The target was methylated-DNA--protein-cysteine methyltransferase from Halodesulfurarchaeum formicicum.

Target sequence: MPGAGIYARKVASLDRFVQIGVANRRVISLSVPETPDPSAKADHEILDWIEGYLDGEYTDVTEIDVGLTVPTDQRAVLERVREIPYGEQFPLDRLVAHTPGLDPAEEADLETARTALAENPVPILIPDHRVTDSDGNAPPAIRRTLRRIEGLD

Starting nanobody, numbered sequentially along its chain: QVQLQESGGGLVQAGGSLRLSCAASERRFRLYPVGWFRQAPGREREFLAQISAFNDRTYYAESVKDRTTISRDNAKNTVYLEMNNLNADDTGIYFCAAGPRSRATRPEEYDYWGQGTQVTVSS

All structures and effects on binding described here were computed, and none was tested by experiment.

## Variant 1: Leu31

The first variant put isoleucine in place of Leu31, a CDR1 residue that lay against the target's Asp48 and Tyr58. It scored far below the start, which remained the working design. Ile31 kept both neighbors and reached target Glu45, but backbone hydrogen bonds from binder Phe54 to target Glu63 and from binder Pro100 to target Thr59 disappeared. Branching close to the backbone may have shifted how the loops sat.

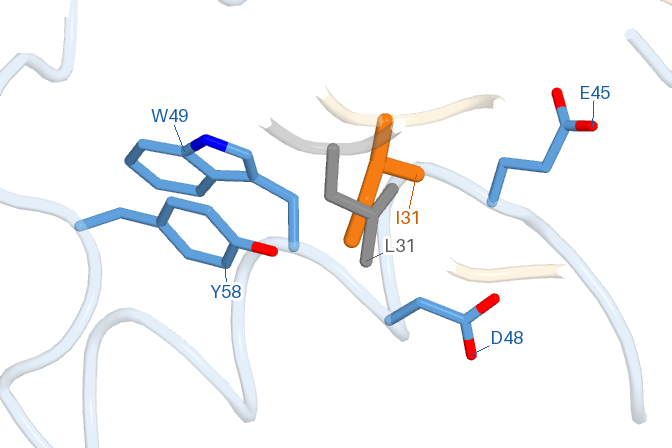
Isoleucine (new side chain, orange) in place of Leu31 (old, gray), with target Glu45, Asp48, Trp49 and Tyr58 in blue. Each close-up shows one of several predicted models, with close polar atoms joined by dashes; the description keeps to bonds found in a majority of the models.

## Variant 2: Arg30, Tyr32, Arg57 and Arg101

This variant had glycine in place of Arg30, leucine in place of Tyr32, glutamate in place of Arg57 and lysine in place of Arg101. Arg30 and Arg57 had formed salt bridges with target Glu45 and Asp65, respectively. Tyr32 had hydrogen-bonded to target Glu57 and leaned on Tyr58, while Arg101 grazed target Thr59 and Asp60.

The combination was predicted to destabilize the complex greatly, and the nanobody could not be placed reliably. Stripping positive charge from a binder facing acidic residues was a plausible cause, though no mutation could be blamed individually.

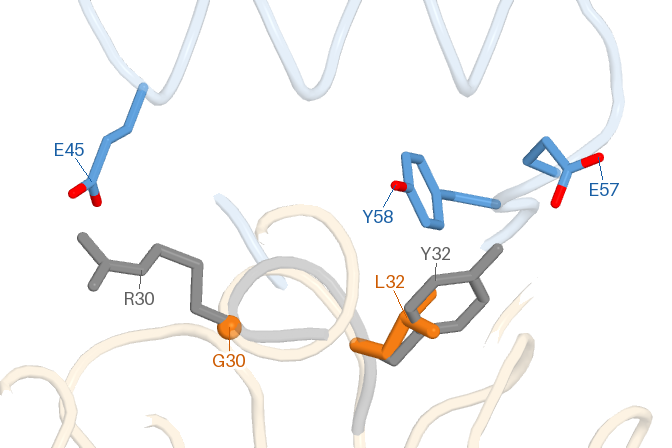
Leucine in place of Tyr32 and glycine in place of Arg30, overlaid on the earlier pose with target Glu45, Glu57 and Tyr58.

## Variant 3: Ser102

Histidine went in place of Ser102 in CDR3, which had made a backbone hydrogen bond with target Asp60 and a hydrogen bond to Glu63. By the model, this variant was much less likely to bind. No dependable binding mode emerged, perhaps because the ring was too large for a site suited to a small hydroxyl.

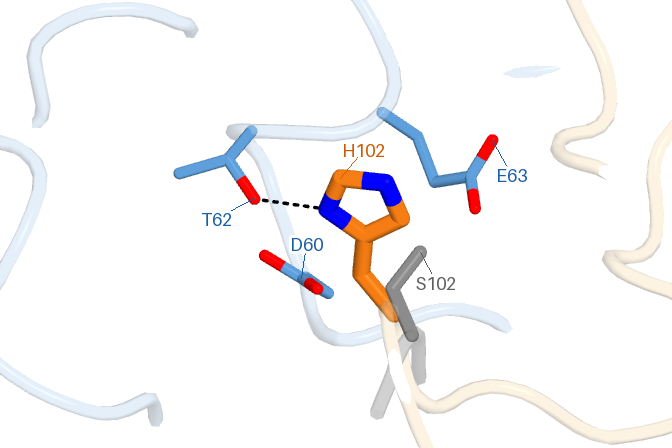
Histidine in place of Ser102, beside target Asp60, Thr62 and Glu63.

## Variant 4: Phe54

Next came asparagine in place of Phe54 in CDR2. The phenyl ring had nestled among target Met1, Glu45, Ile46, Trp49 and Ile64, with a backbone hydrogen bond to Glu63. The variant was far inferior by the score, and its position on the target was uncertain. A small polar amide probably could not cover this largely hydrophobic patch.

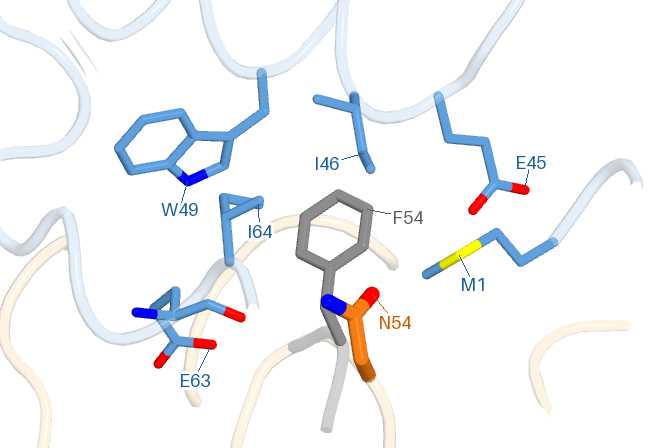
Asparagine in place of Phe54, overlaid on the earlier pose with target Met1, Ile46, Trp49 and Ile64.

## Variant 5: Arg27, Ser52, Ala53 and Ser102

The mutations were lysine in place of Arg27, lysine in place of Ser52, glutamine in place of Ala53 and arginine in place of Ser102. Arg27 had only brushed target Glu45, and Ser52 target Glu63. Ala53 had a backbone hydrogen bond to that same Glu63, and Ser102 bonded to target Asp60 and Glu63.

Together they were expected to hurt badly, and the model found no convincing complex. Longer side chains may have crowded target Glu63, outweighing any benefit from added positive charge.

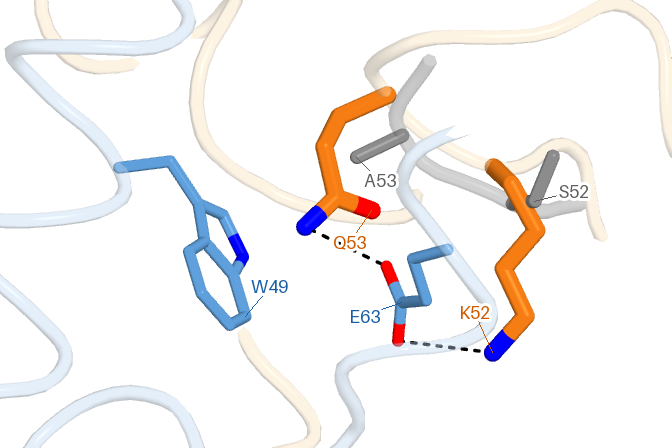
Glutamine in place of Ala53 and lysine in place of Ser52, near target Trp49 and Glu63.

## Variant 6: Asn55

Glutamate was tried in place of Asn55, a CDR2 residue hydrogen-bonded to the backbone of target Thr62. The variant scored far below the working design and gave no trustworthy pose. Repulsion from the target's nearby Glu63 and Asp65 seemed a likely reason.

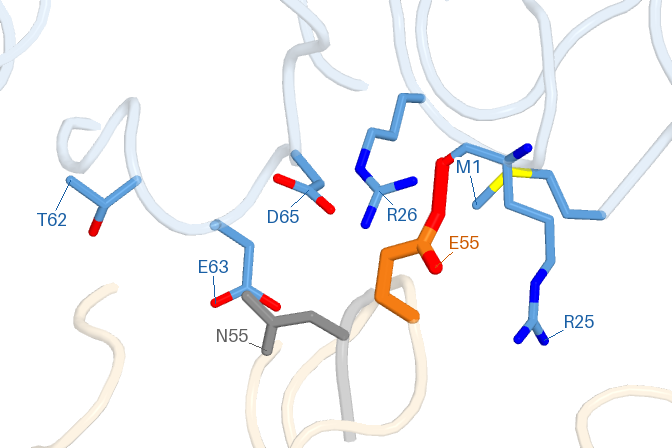
Glutamate in place of Asn55, with target Arg25, Thr62, Glu63 and Asp65.

## Variant 7: Leu31

This time methionine stood in place of Leu31, the binder's contact with target Asp48 and Tyr58. The mutation was predicted to destabilize the complex. Met31 retained those partners and added target Glu45 and Trp49, so the contacts alone did not explain the loss.

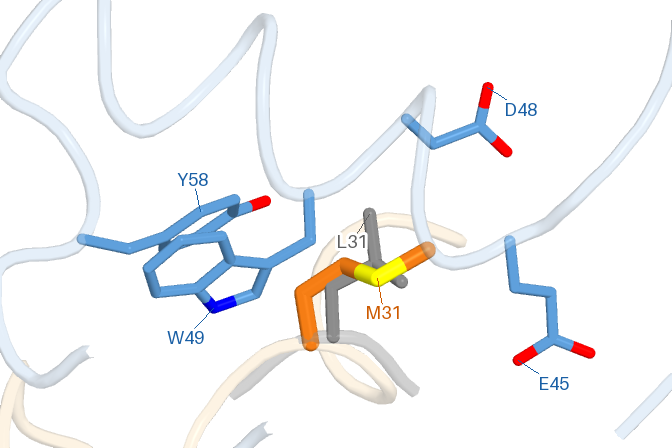
Methionine in place of Leu31, among target Glu45, Asp48, Trp49 and Tyr58.

## Variant 8: Arg30, Ser52, Arg57 and Ser102

Here the binder had asparagine in place of both Arg30 and Ser102, and histidine in place of both Ser52 and Arg57. The arginines had paired with target Glu45 and Asp65. Ser52 had skimmed target Glu63, and Ser102 had hydrogen-bonded to target Asp60 and Glu63.

Binding became much less likely, by the model, with no settled orientation for the nanobody. Lost charge pairing and extra bulk around target Glu63 could both have contributed.

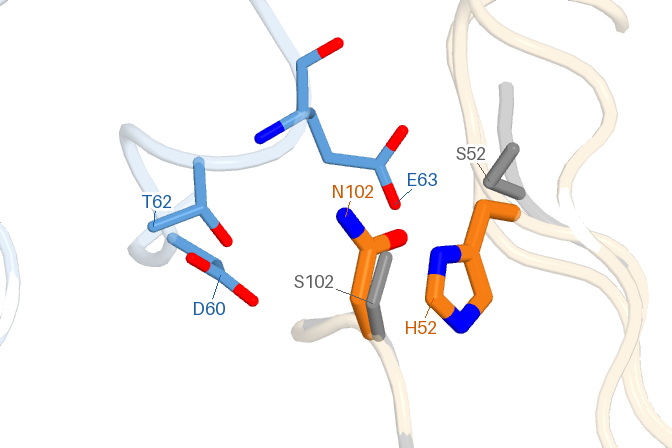
Asparagine in place of Ser102 and histidine in place of Ser52, overlaid on the earlier pose with target Asp60, Thr62 and Glu63.

## Variant 9: Arg101

Serine went in place of Arg101 in CDR3, which had made only glancing contact with target Thr59 and Asp60. This variant scored above the start and became the working design.

Ser101 touched those residues just as lightly, and the differences lay elsewhere. Binder Arg30 settled against target Glu45 and gained a salt bridge to Asp48, and binder Pro100 met target Tyr58, although binder Arg57 lost its bridge to target Asp65. Removing a long, little-used side chain may have let the loops seat more comfortably.

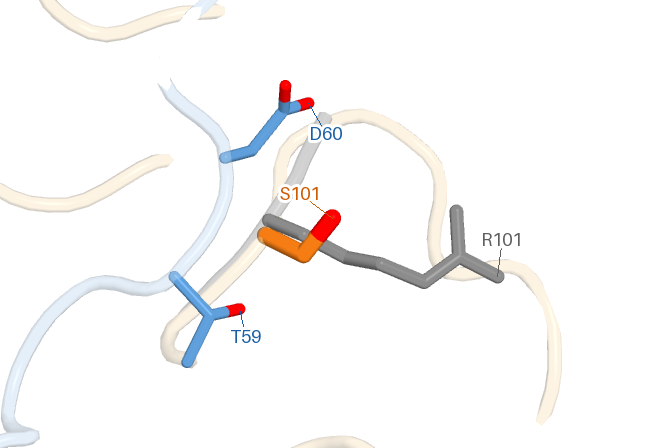
Serine in place of Arg101, next to target Thr59 and Asp60.

## Variant 10: Leu31

With Ser101 now in the binder, isoleucine again went in place of Leu31, which still rested on target Asp48 and Tyr58. The result was inferior to the working design by the score. Ile31 added target Glu45 as before, and binder Ser101 and Arg57 gained polar contacts with target Asp60 and Glu63, respectively. However, binder Arg30 gave up its recent gains and binder Ala53 lost its bond to target Glu63, apparently an unfavorable trade.

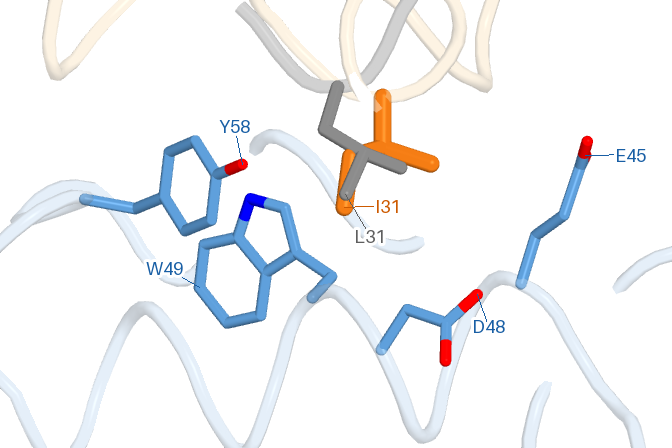
Isoleucine in place of Leu31, with target Glu45, Asp48, Trp49 and Tyr58.

## Variant 11: Arg103

Glycine was put in place of Arg103, a CDR3 residue that in the working design lay against target Asp60 and formed salt bridges with it and with target Glu83. The mutation was expected to hurt severely. Gly103 made no lasting contact, and although binder Asp56 found target Arg25, binder Pro100 lost its hold on target Tyr58 and Thr59. The backbone bond between binder Phe54 and target Glu63 also went. In this setting, the arginine probably helped anchor CDR3.

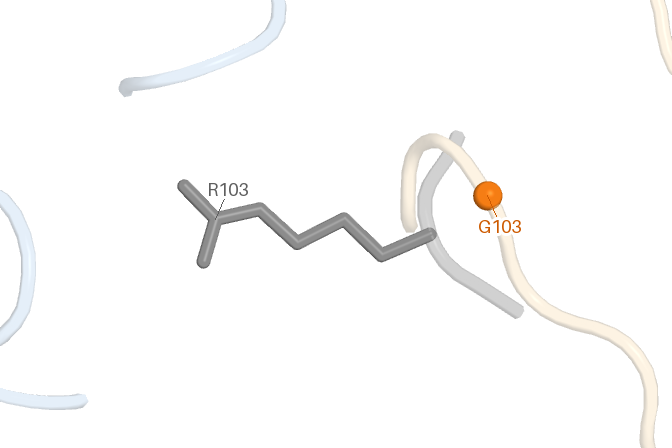
Glycine in place of Arg103, with the earlier binder superimposed on the new pose.

## Variant 12: Asn55

This variant carried tyrosine in place of Asn55, which at this stage hydrogen-bonded to target Asp65 and the backbone of target Thr62. It was predicted to stabilize the complex and was adopted as the working design, keeping Ser101.

Tyr55 spread across target Met1, Arg25, Ile64 and Asp65 and hydrogen-bonded to the backbones of Arg25 and Asp65. Binder Arg57 regained its bridge to target Asp65, while binder Ala53 and Phe54 lost their backbone bonds to target Glu63. Tyrosine likely suited the site by combining a broad ring with a hydrogen-bonding group, without glutamate's negative charge.

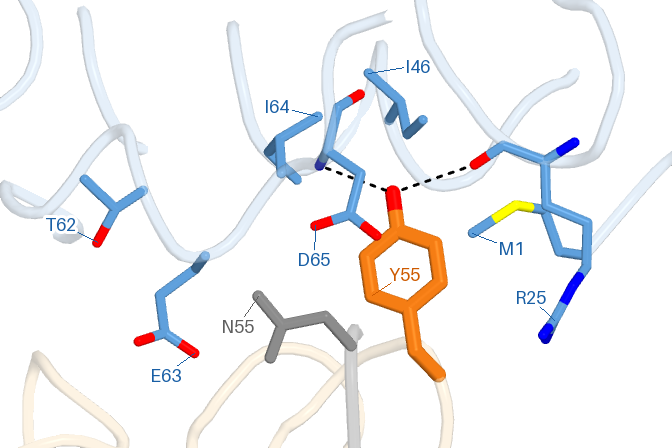
Tyrosine in place of Asn55, among target Met1, Arg25, Thr62, Ile64 and Asp65.

## Variant 13: Arg28, Leu31, Tyr32 and Arg103

The binder received lysine in place of Arg28, isoleucine in place of Leu31, leucine in place of Tyr32 and glycine in place of Arg103. Arg28 had paired with target Glu57, and Arg103 with target Asp60. Leu31 had touched target Asp48 and Tyr58, sharing the latter with binder Tyr32.

The variant was superior by the score, and all four mutations passed into the working design. Lys28 preserved the bridge to target Glu57, Leu32 stayed on target Tyr58, Ile31 added target Glu45, and Gly103 had no steady partner. Binder Arg27 gained a bridge to target Asp43 while approaching the like-charged Arg9.

Ile31 and Gly103 had each scored poorly alone in earlier backgrounds. Perhaps Tyr55 or the accompanying CDR1 mutations made them tolerable, but no variant isolated the source of the gain.

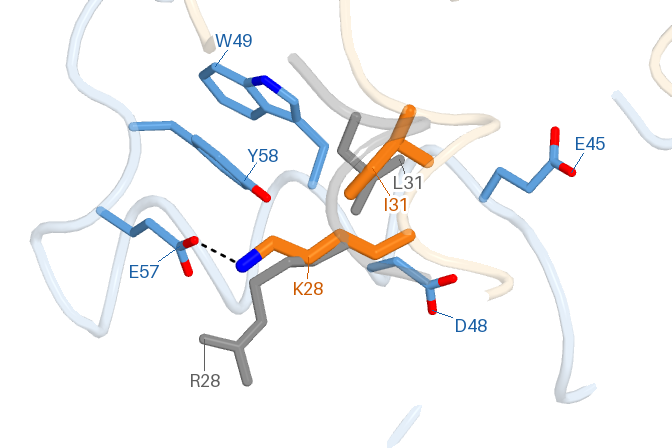
Isoleucine in place of Leu31 and lysine in place of Arg28, with target Glu45, Asp48, Glu57 and Tyr58.

## Variant 14: Ser102

Valine went in place of Ser102, whose hydrogen bonds now ran to target Glu63. The variant scored below the working design. Val102 merely rested against that glutamate, and binder Phe54 lost its contact with target Ile46 and a backbone bond to target Arg25. The missing hydroxyl probably mattered, since valine's side chain cannot donate a hydrogen bond to a carboxylate.

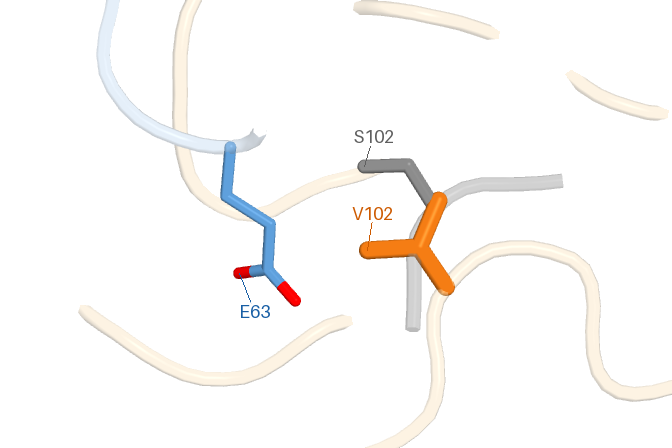
Valine in place of Ser102, beside target Glu63.

## Variant 15: Arg27, Phe54, Tyr55 and Arg57

This set comprised lysine in place of Arg27, tyrosine in place of Phe54, leucine in place of Tyr55 and histidine in place of Arg57. Arg27 had bridged to target Asp43 and Asp48, and Arg57 to target Asp65. Phe54 had filled the hydrophobic patch around target Ile46 and Trp49, while Tyr55 engaged target Arg25, Ile64 and Asp65.

A large destabilization was predicted, and the complex could not be modeled with confidence. Disrupted CDR2 packing and charge pairing were reasonable suspects, though their effects could not be separated.

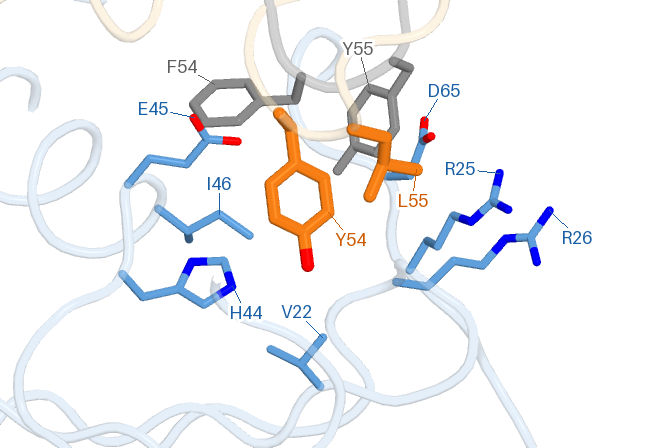
Tyrosine in place of Phe54 and leucine in place of Tyr55, near target Arg25, Glu45, Ile46 and Asp65.

## Variant 16: Arg27, Phe54, Tyr55 and Arg57

The same positions took aspartate in place of Arg27, isoleucine in place of Phe54, leucine in place of Tyr55 and tyrosine in place of Arg57. The arginines had paired with target Asp43, Asp48 and Asp65, and the rings had covered the surface around target Ile64.

By the model, this variant was far less likely to bind, and it lacked a credible pose. Aliphatic side chains may have replaced the rings poorly, and the new aspartate would have faced acidic target residues.

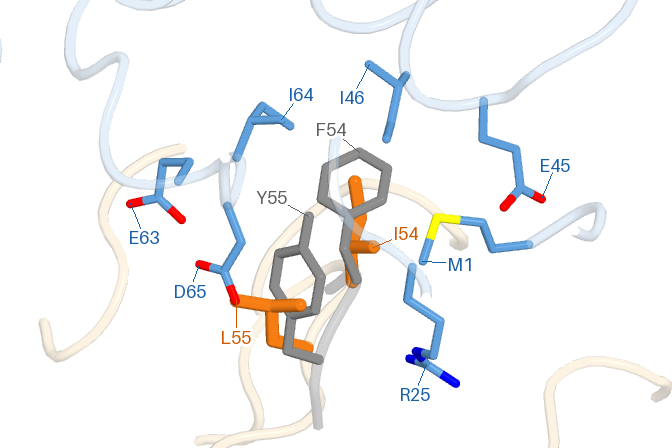
Isoleucine in place of Phe54 and leucine in place of Tyr55, overlaid on the earlier pose with target Arg25, Ile46, Ile64 and Asp65.

## The resulting design

Variant 13 was the best overall, scoring far above the start with a confidently predicted interface. It carried Lys28, Ile31, Leu32, Tyr55, Ser101 and Gly103.

Final sequence: QVQLQESGGGLVQAGGSLRLSCAASERKFRILPVGWFRQAPGREREFLAQISAFYDRTYYAESVKDRTTISRDNAKNTVYLEMNNLNADDTGIYFCAAGPSSGATRPEEYDYWGQGTQVTVSS

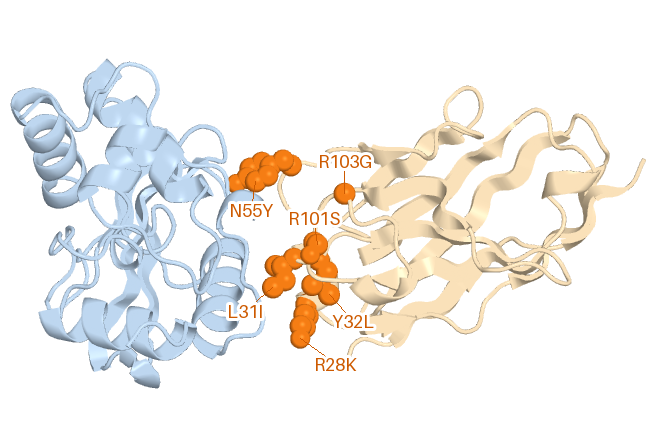
The whole final complex, with the target pale blue, the binder pale orange and side chains that differ from the start as orange spheres.

The predictions favored a binder with an aromatic pair in CDR2: Phe54 on the target patch of Met1, Ile46, Trp49 and Ile64, and Tyr55 reaching the backbones of target Arg25 and Asp65. Nonpolar side chains at binder positions 31, 32 and 100 covered target Tyr58, and the small hydroxyl of binder Ser102 suited target Glu63. Around these contacts, basic binder residues met target acids: Arg27 with Asp43 and Asp48, Lys28 with Glu57, Arg30 with Glu45, and Arg57 with Asp65.

On the binder, the predictions disfavored a small polar residue at 54, an acid at 55, and bulkier or nonpolar residues at 102, as well as every combination that removed Arg27, Arg30 or Arg57. Positive charge seemed useful mainly where it had a partner, since serine scored above arginine at 101. Ile31 and Gly103 were favored only as part of a combination, so neither was supported as a mutation on its own.